Engineer: The target is the cold shock-like protein CspA: MDTGTVKWFNETKGFGFISPDNGGDDLFAHFSEIRGTGFKTLTDNQKVSYEVKRGPKGLQASNITPL

The starting binder is a nanobody: QVQLVESGGGLVQAGGSLRLSCAASGRTSSLKIVGWFRQAPGKEREIVGAIRLGSDSTYYADSVRGRVTISRDYAQNTVYLQMNSLKPEDTAVYYCAALERPISFNLYLIIAMDYWGQGTQVTVSS

Predicted starting complex, target first:
């Protein structure tokens, strides 16, 4: 489990990016990975926890949980 | 809104050089990254490189590293792609694209771009 801050999230496209607390490349954040009830979205500067997964284009966040 | 227009494409012999231009107009002050992409016949569009507006730091794809340079002209709101040592496999439509909300330089740039140009054809003959 890692933590970071939402850099931005595009609700229309359903994705955004998370800036990891410990540095390194931004992680791709798809709406389907957001844990919780209701509409799956994130807001700029929101604190989150997640698990790191490597995809074909780079790092992805999975099991994204608002903190 | 932002409009991007590429120019400078054409026919060039292998080993030659070509400079592409990406002219931006409209609300250009909000742009943070400009990228160059290309799409060869029958292939997916791929990144060539990008420049971060402000710091002018650059990123280049491995397939072109050492052969291309991205630069900008602040007065003209123009970003250039200088291509050297051109090969037939560089034949493609080249696109510029721009992004308002920056991210790390990586392959996600292609899906993150907010604005796209219409493209300019580059043909490298053997």

Where do they meet?

Analyst: On a target face with exposed aromatics W8, F15, F17 and F28, bordered by D25, D26 and the stretch from K57 to Q60. The binder engages it through its CDR3 loop. Numbering is sequential along each chain, not an antibody scheme; here, positions 99 to 112 belong to the binder and lower numbers to the target. All structures and binding effects are computed estimates, untested by experiment.

Engineer: Each round is compared with the incumbent, the best design so far. First comes P102→D/L107→G/I110→V. P102 grazes K7 and W8, L107 rests against K57, and I110 just reaches K57. Are these swaps expected to increase affinity?

Analyst: No; about the same affinity is expected, so the starting design stays. G107 makes a backbone hydrogen bond with K57, V110 leans on K57, and D102 remains peripheral. Meanwhile, hydrogen bonds from R101 to W8 and from Y108 to L59 disappear. Gains and losses may cancel.

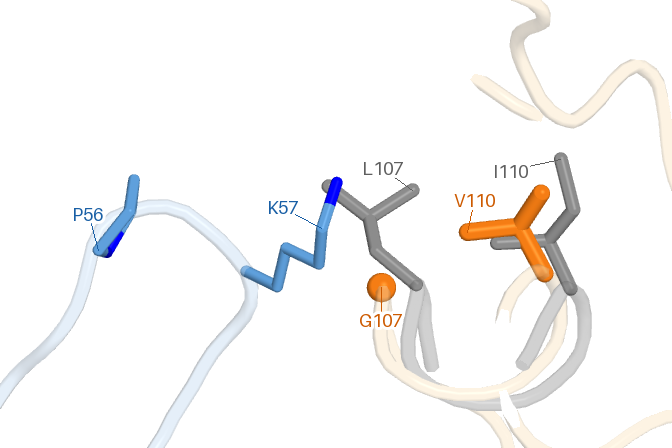
L107→G and I110→V beside target P56 and K57, with old side chains gray, new ones orange and target residues blue. Each close-up shows one of several predicted models, with close polar atoms joined by dashes; some don't hold up in repeat predictions, and the text doesn't count them.

Engineer: Now L107→G alone, removing the leucine that lies against K57. Tighter, looser or the same?

Analyst: Tighter, by prediction, and it becomes the incumbent. The backbone bond with K57 forms without those other losses. Glycine's small size and flexibility probably let the two main chains meet.

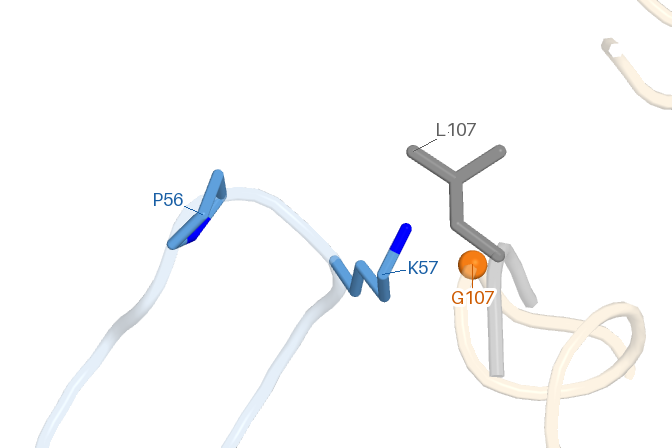
L107→G near target P56 and K57.

Engineer: N106 only brushes D25, D26 and K57. How does N106→T affect the favourability of binding?

Analyst: It goes up in the prediction, and the swap is kept. T106 settles against D25. Its branched, less mobile side chain may provide one steady contact in place of several glancing ones.

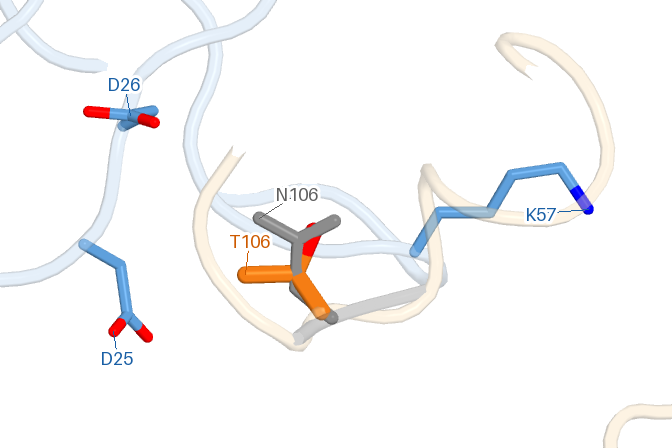
N106→T with target D25, D26 and K57.

Engineer: Y108 contacts F17, F28 and K57 through L59, and hydrogen-bonds to Q60 and the backbones of G58 and L59. True or false: Y108→I changes binding very little.

Analyst: False; predicted binding deteriorates sharply, and no reliable complex emerges. Isoleucine is hydrophobic but lacks both the ring and the hydroxyl, so it probably cannot serve the aromatic patch and its polar border together.

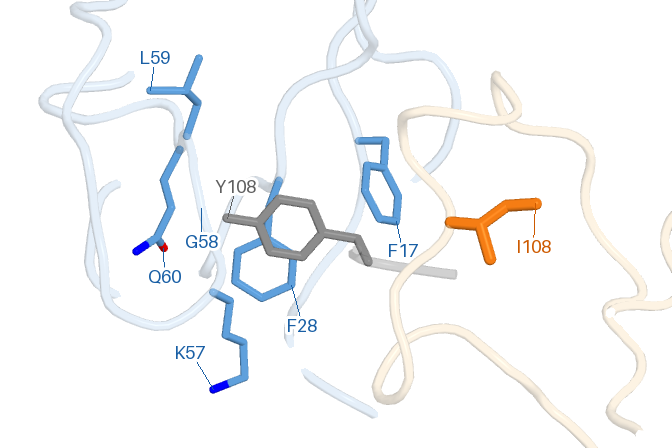
Y108→I among target F17, F28 and K57 through Q60.

Engineer: E100 has no lasting contact with the target. In which direction does E100→S move binding?

Analyst: Downward, in the model, so it is dropped. S100 makes no steady contact either, but neighbouring R101 loses its backbone hydrogen bond to W8. The effect may travel through the loop's shape.

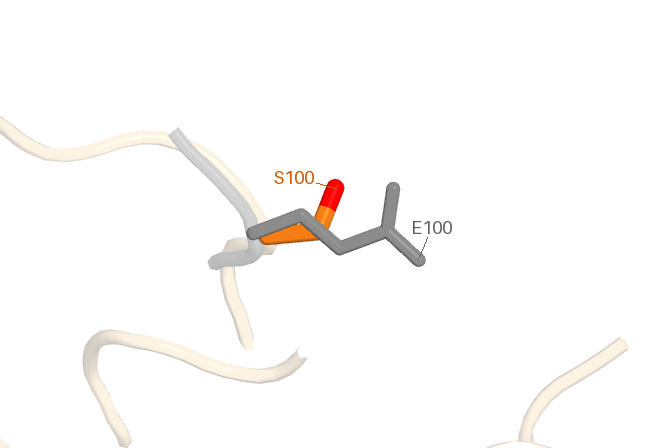
E100→S, with no target residue near enough to draw.

Engineer: Take S104→N/G107→D/Y108→D. S104 sits against D25 and D26 with several hydrogen bonds to D26, G107 bonds to K57, and Y108 spans F17 to Q60. Affinity-enhancing, reducing or neutral?

Analyst: Strongly reducing, by prediction, with no dependable pose. Replacing the tyrosine with a charge beside phenylalanines could be enough, but three bonded positions change together and the blame cannot be divided.

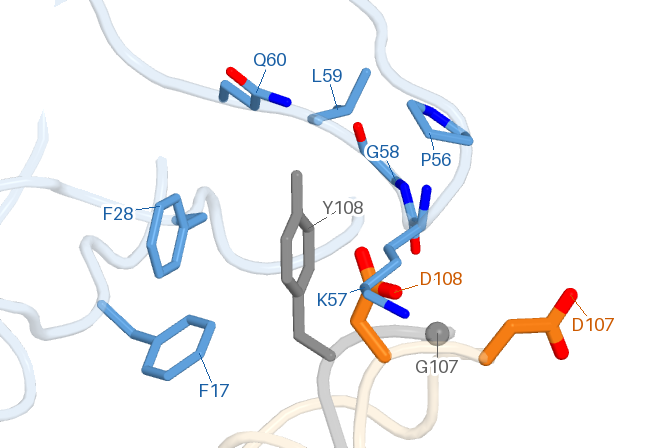
Y108→D and G107→D overlaid on the earlier design's pose, with target F17, F28 and P56 through Q60.

Engineer: Next is E100→S/P102→E/I103→L. E100 is off the target, P102 skims K7 and W8, and I103 lies against W8 and F17. Is affinity expected to increase?

Analyst: Yes, an increase is expected, and all three enter the incumbent. L103 touches D26 as well as W8 and F17. The backbone bond to W8 passes from R101 to E102, plausibly because glutamate has the backbone NH that proline lacks. E100→S is unfavourable alone, so its companions either offset it or change its effect.

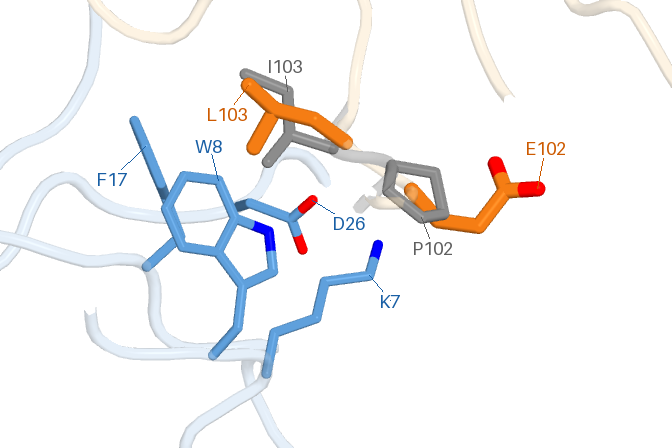
I103→L and P102→E beside target K7, W8, F17 and D26.

Engineer: In this incumbent, R101 rests on W8 and forms a salt bridge with D44. What is the verdict on R101→K?

Analyst: About the same predicted binding, so arginine stays. K101 keeps the W8 contact without the salt bridge, suggesting that the bridge is dispensable when a long, positive side chain remains.

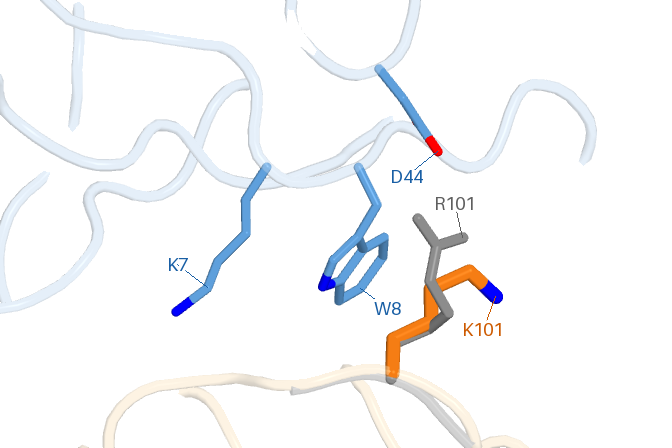
R101→K with target K7, W8 and D44.

Engineer: G107 pairs its backbone with that of K57. What does G107→T do to the favourability of binding?

Analyst: The computed favourability goes down, and glycine stays. T107 still hydrogen-bonds to the K57 backbone, but the main-chain pairing goes, as does Y108's bond to Q60. A side chain here may nudge the adjacent tyrosine out of position.

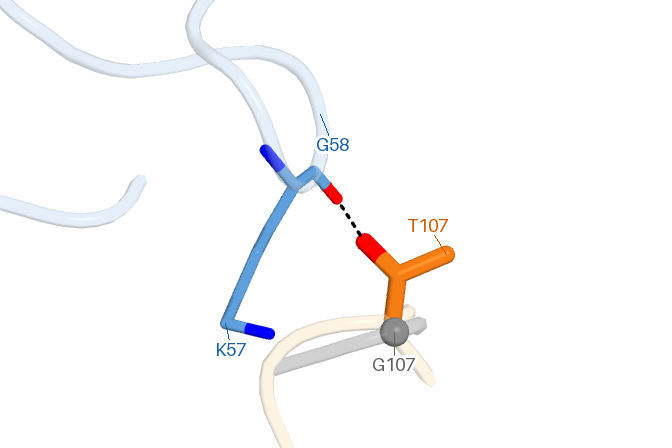
G107→T near target K57 and G58.

Engineer: L103 touches W8, F17 and D26. True or false: L103→M makes little difference.

Analyst: True, as predicted, and leucine is retained. M103 keeps only F17, and Y108 loses its bond to L59. The contacts do not explain the tie, though flexible methionine may supply comparable hydrophobic bulk.

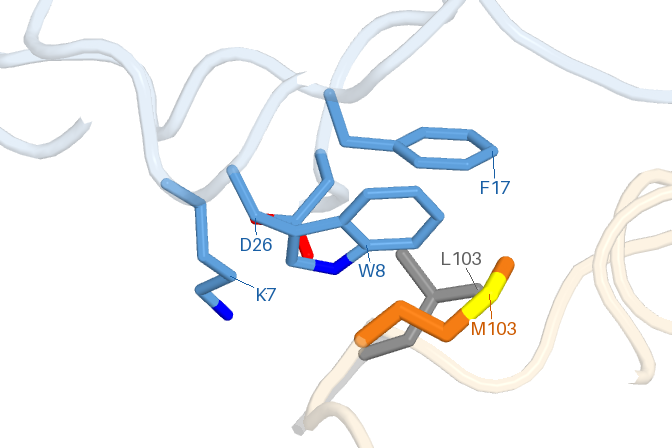
L103→M with target K7, W8, F17 and D26.

Engineer: Consider L99→K/R101→S/S104→R. L99 grazes W8, R101 contacts W8 and D44, and S104 bonds to D26. Which way does binding move?

Analyst: Steeply downward in the prediction, with no trustworthy placement. Arginine might seem suited to two aspartates, yet it may not fit where serine sits so closely. Either other swap could also be responsible.

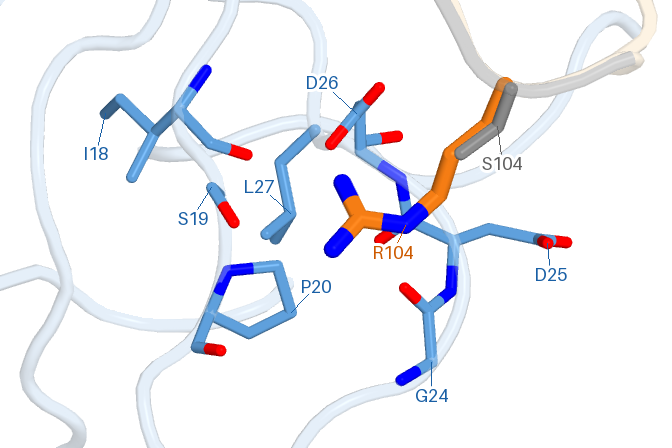
S104→R overlaid on the earlier design's pose, with target I18 through P20 and G24 through L27.

Engineer: And L99→Q, where the leucine only just reaches W8: enhancing, reducing or neutral?

Analyst: Strongly affinity-reducing, according to the model. Q99 has no steady target contact, but so small a loss hardly explains the drop. Leucine may support the loop from within the binder.

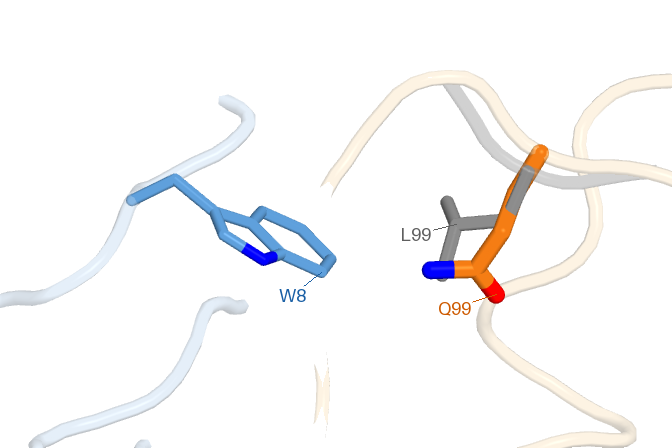
L99→Q near target W8.

Engineer: T106 rests against D25. Is T106→N expected to raise affinity?

Analyst: No; a decrease is expected, and threonine stays. Asparagine gives up D25 and merely skims D26 and K57. This agrees with the earlier swap in the opposite direction, now in a changed loop.

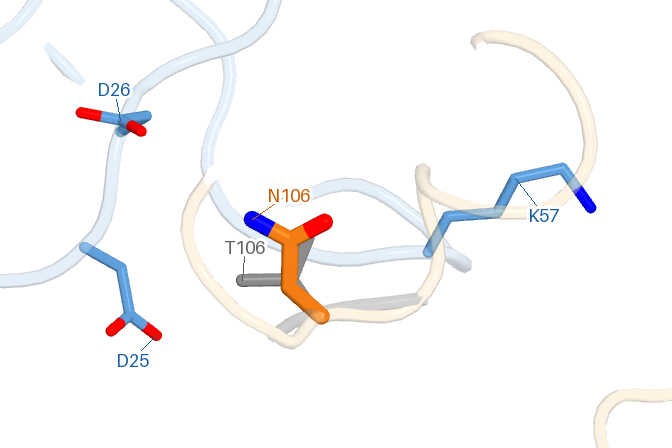
T106→N with target D25, D26 and K57.

Engineer: R101→I replaces the arginine that contacts W8 and D44. Tighter, looser or the same?

Analyst: Much looser, by prediction. I101 still touches W8, but the salt bridge goes, E102's backbone bond shifts from W8 to K7, and Y108 loses its bonds to L59 and Q60. Since lysine manages without the bridge, the likelier cause is a short, branched, uncharged residue unsettling the loop.

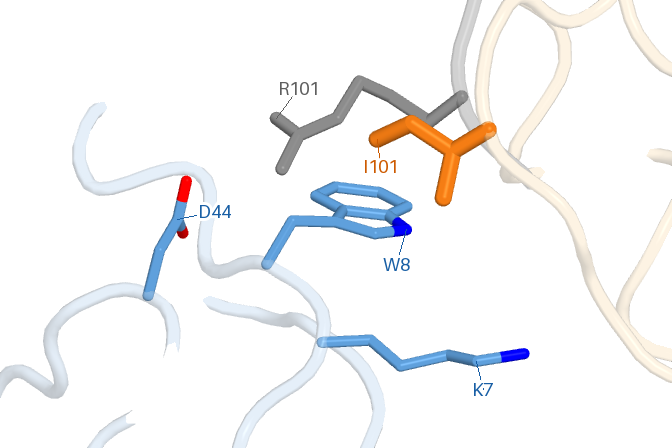
R101→I with target K7, W8 and D44.

Engineer: Now L103→F/I111→G/A112→V. L103 meets W8, F17 and D26, I111 meets F28, and A112 meets W8 and F17. How is favourability affected?

Analyst: It falls a long way in the model, which finds no convincing pose. Two enlarged side chains may crowd W8 and F17 while glycine uncovers F28, but these effects are not separated.

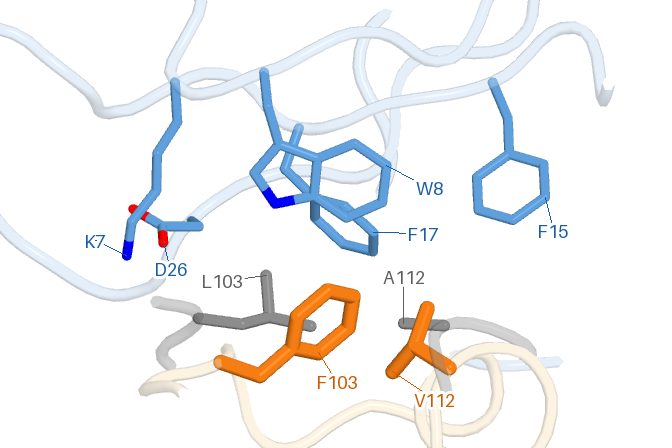
L103→F and A112→V beside target K7, W8, F15, F17 and D26.

Engineer: R101→G/Y108→F/I111→K alters the contacts with W8 and D44, the tyrosine's network from F17 to Q60, and the contact with F28. True or false: binding changes very little.

Analyst: False; predicted binding is far weaker, and the arrangement is unresolved. The long side chain at 101 and the hydroxyl at 108 vanish, while a charge arrives by F28. Any of these could contribute.

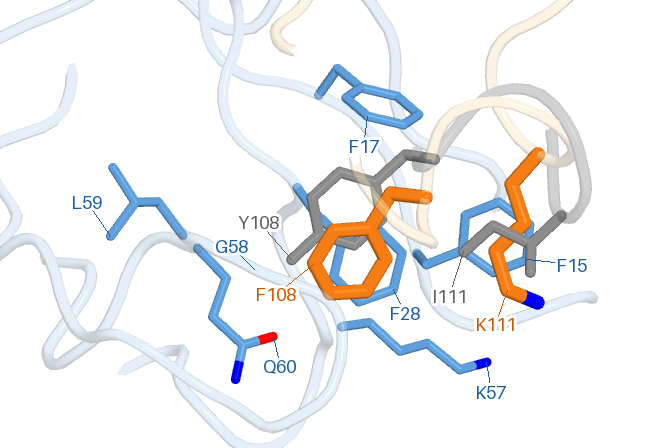
Y108→F and I111→K with target F15, F17, F28 and K57 through Q60.

Engineer: What direction does L103→I take, given leucine's contacts with W8, F17 and D26?

Analyst: Downward, as modelled. Isoleucine keeps W8 and F17 but misses D26, and Y108's bond to L59 goes. Methionine loses those too without penalty, so isoleucine's branching next to the backbone may be the problem. This suggests leucine contributes to the earlier triple swap's gain.

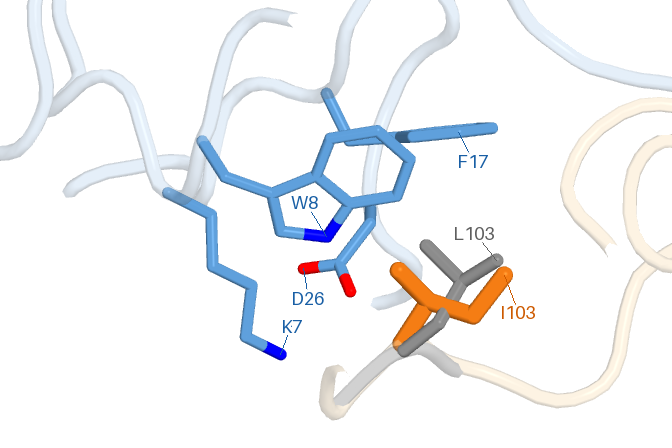
L103→I with target K7, W8, F17 and D26.

Engineer: How would you categorise L103→A, at that same spot against W8, F17 and D26?

Analyst: As strongly affinity-reducing in the prediction. Alanine only brushes K7 and D26. I111 leaves F28, both I110 and I111 move against K57, and Y108 loses L59. Without hydrophobic bulk at 103, the loop appears to slide.

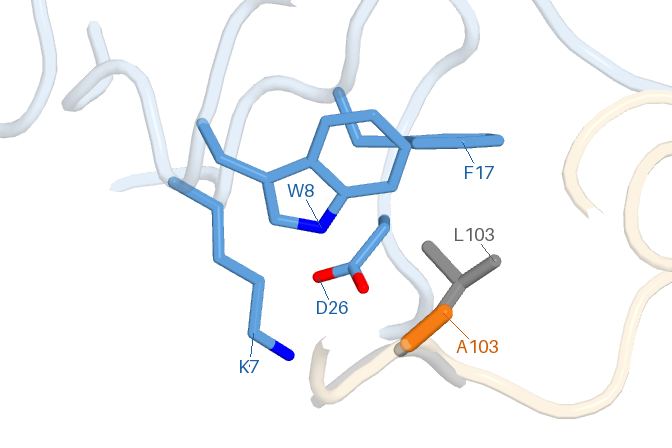
L103→A with target K7, W8, F17 and D26.

Engineer: Take L103→W/Y108→F/I110→E. L103 contacts W8, F17 and D26, Y108 bridges the phenylalanines and G58 to Q60, and I110 grazes K57. Is an increase in affinity expected?

Analyst: No; a large decrease is expected, with no credible pose. Tryptophan may be too big, and phenylalanine lacks the hydroxyl. Y108→F never appears alone, so its own cost is uncertain.

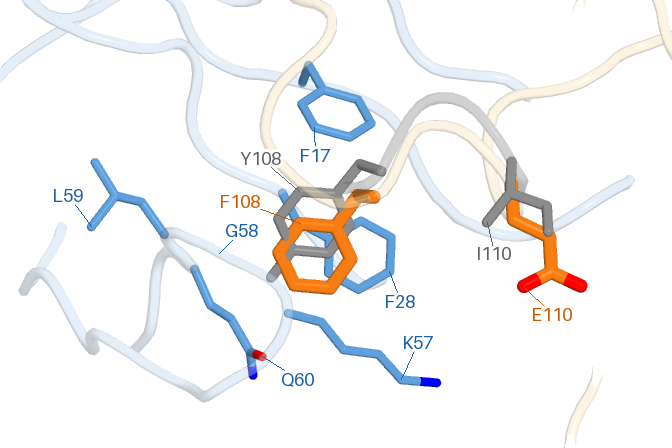
Y108→F and I110→E beside target F17, F28 and K57 through Q60.

Engineer: Which design is best overall?

Analyst: The one carrying E100→S/P102→E/I103→L/N106→T/L107→G. It is predicted to bind far better than the start, with a confidently modelled interface.

Its sequence is: QVQLVESGGGLVQAGGSLRLSCAASGRTSSLKIVGWFRQAPGKEREIVGAIRLGSDSTYYADSVRGRVTISRDYAQNTVYLQMNSLKPEDTAVYYCAALSRELSFTGYLIIAMDYWGQGTQVTVSS

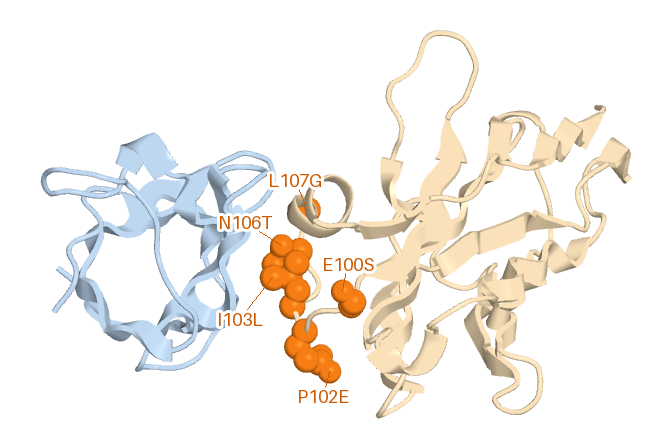
The final complex, with the target pale blue, the binder pale orange and the side chains changed from the start as orange spheres.

Engineer: So what does this target want from a binder?

Analyst: The predictions favour a loop that covers the aromatic patch and hydrogen-bonds around its edge. Y108 does both, contacting F17 and F28 while bonding to G58, L59 and Q60. Position 103 suits leucine or methionine, and 101 a long, positive side chain against W8. Glycine at 107 allows backbone pairing with K57, and threonine at 106 sits against D25. E102's backbone bond to W8, S104's bonds to D26, and the hydrophobic contacts of I111 and A112 complete the interface, though none is examined singly.

The predictions argue against isoleucine at 101 or 108, alanine or isoleucine at 103, asparagine at 106, and leucine or threonine at 107. Large aromatics at 103 are suspect, but appear only in combinations. They also favour keeping L99, which seems to matter despite scarcely reaching the target.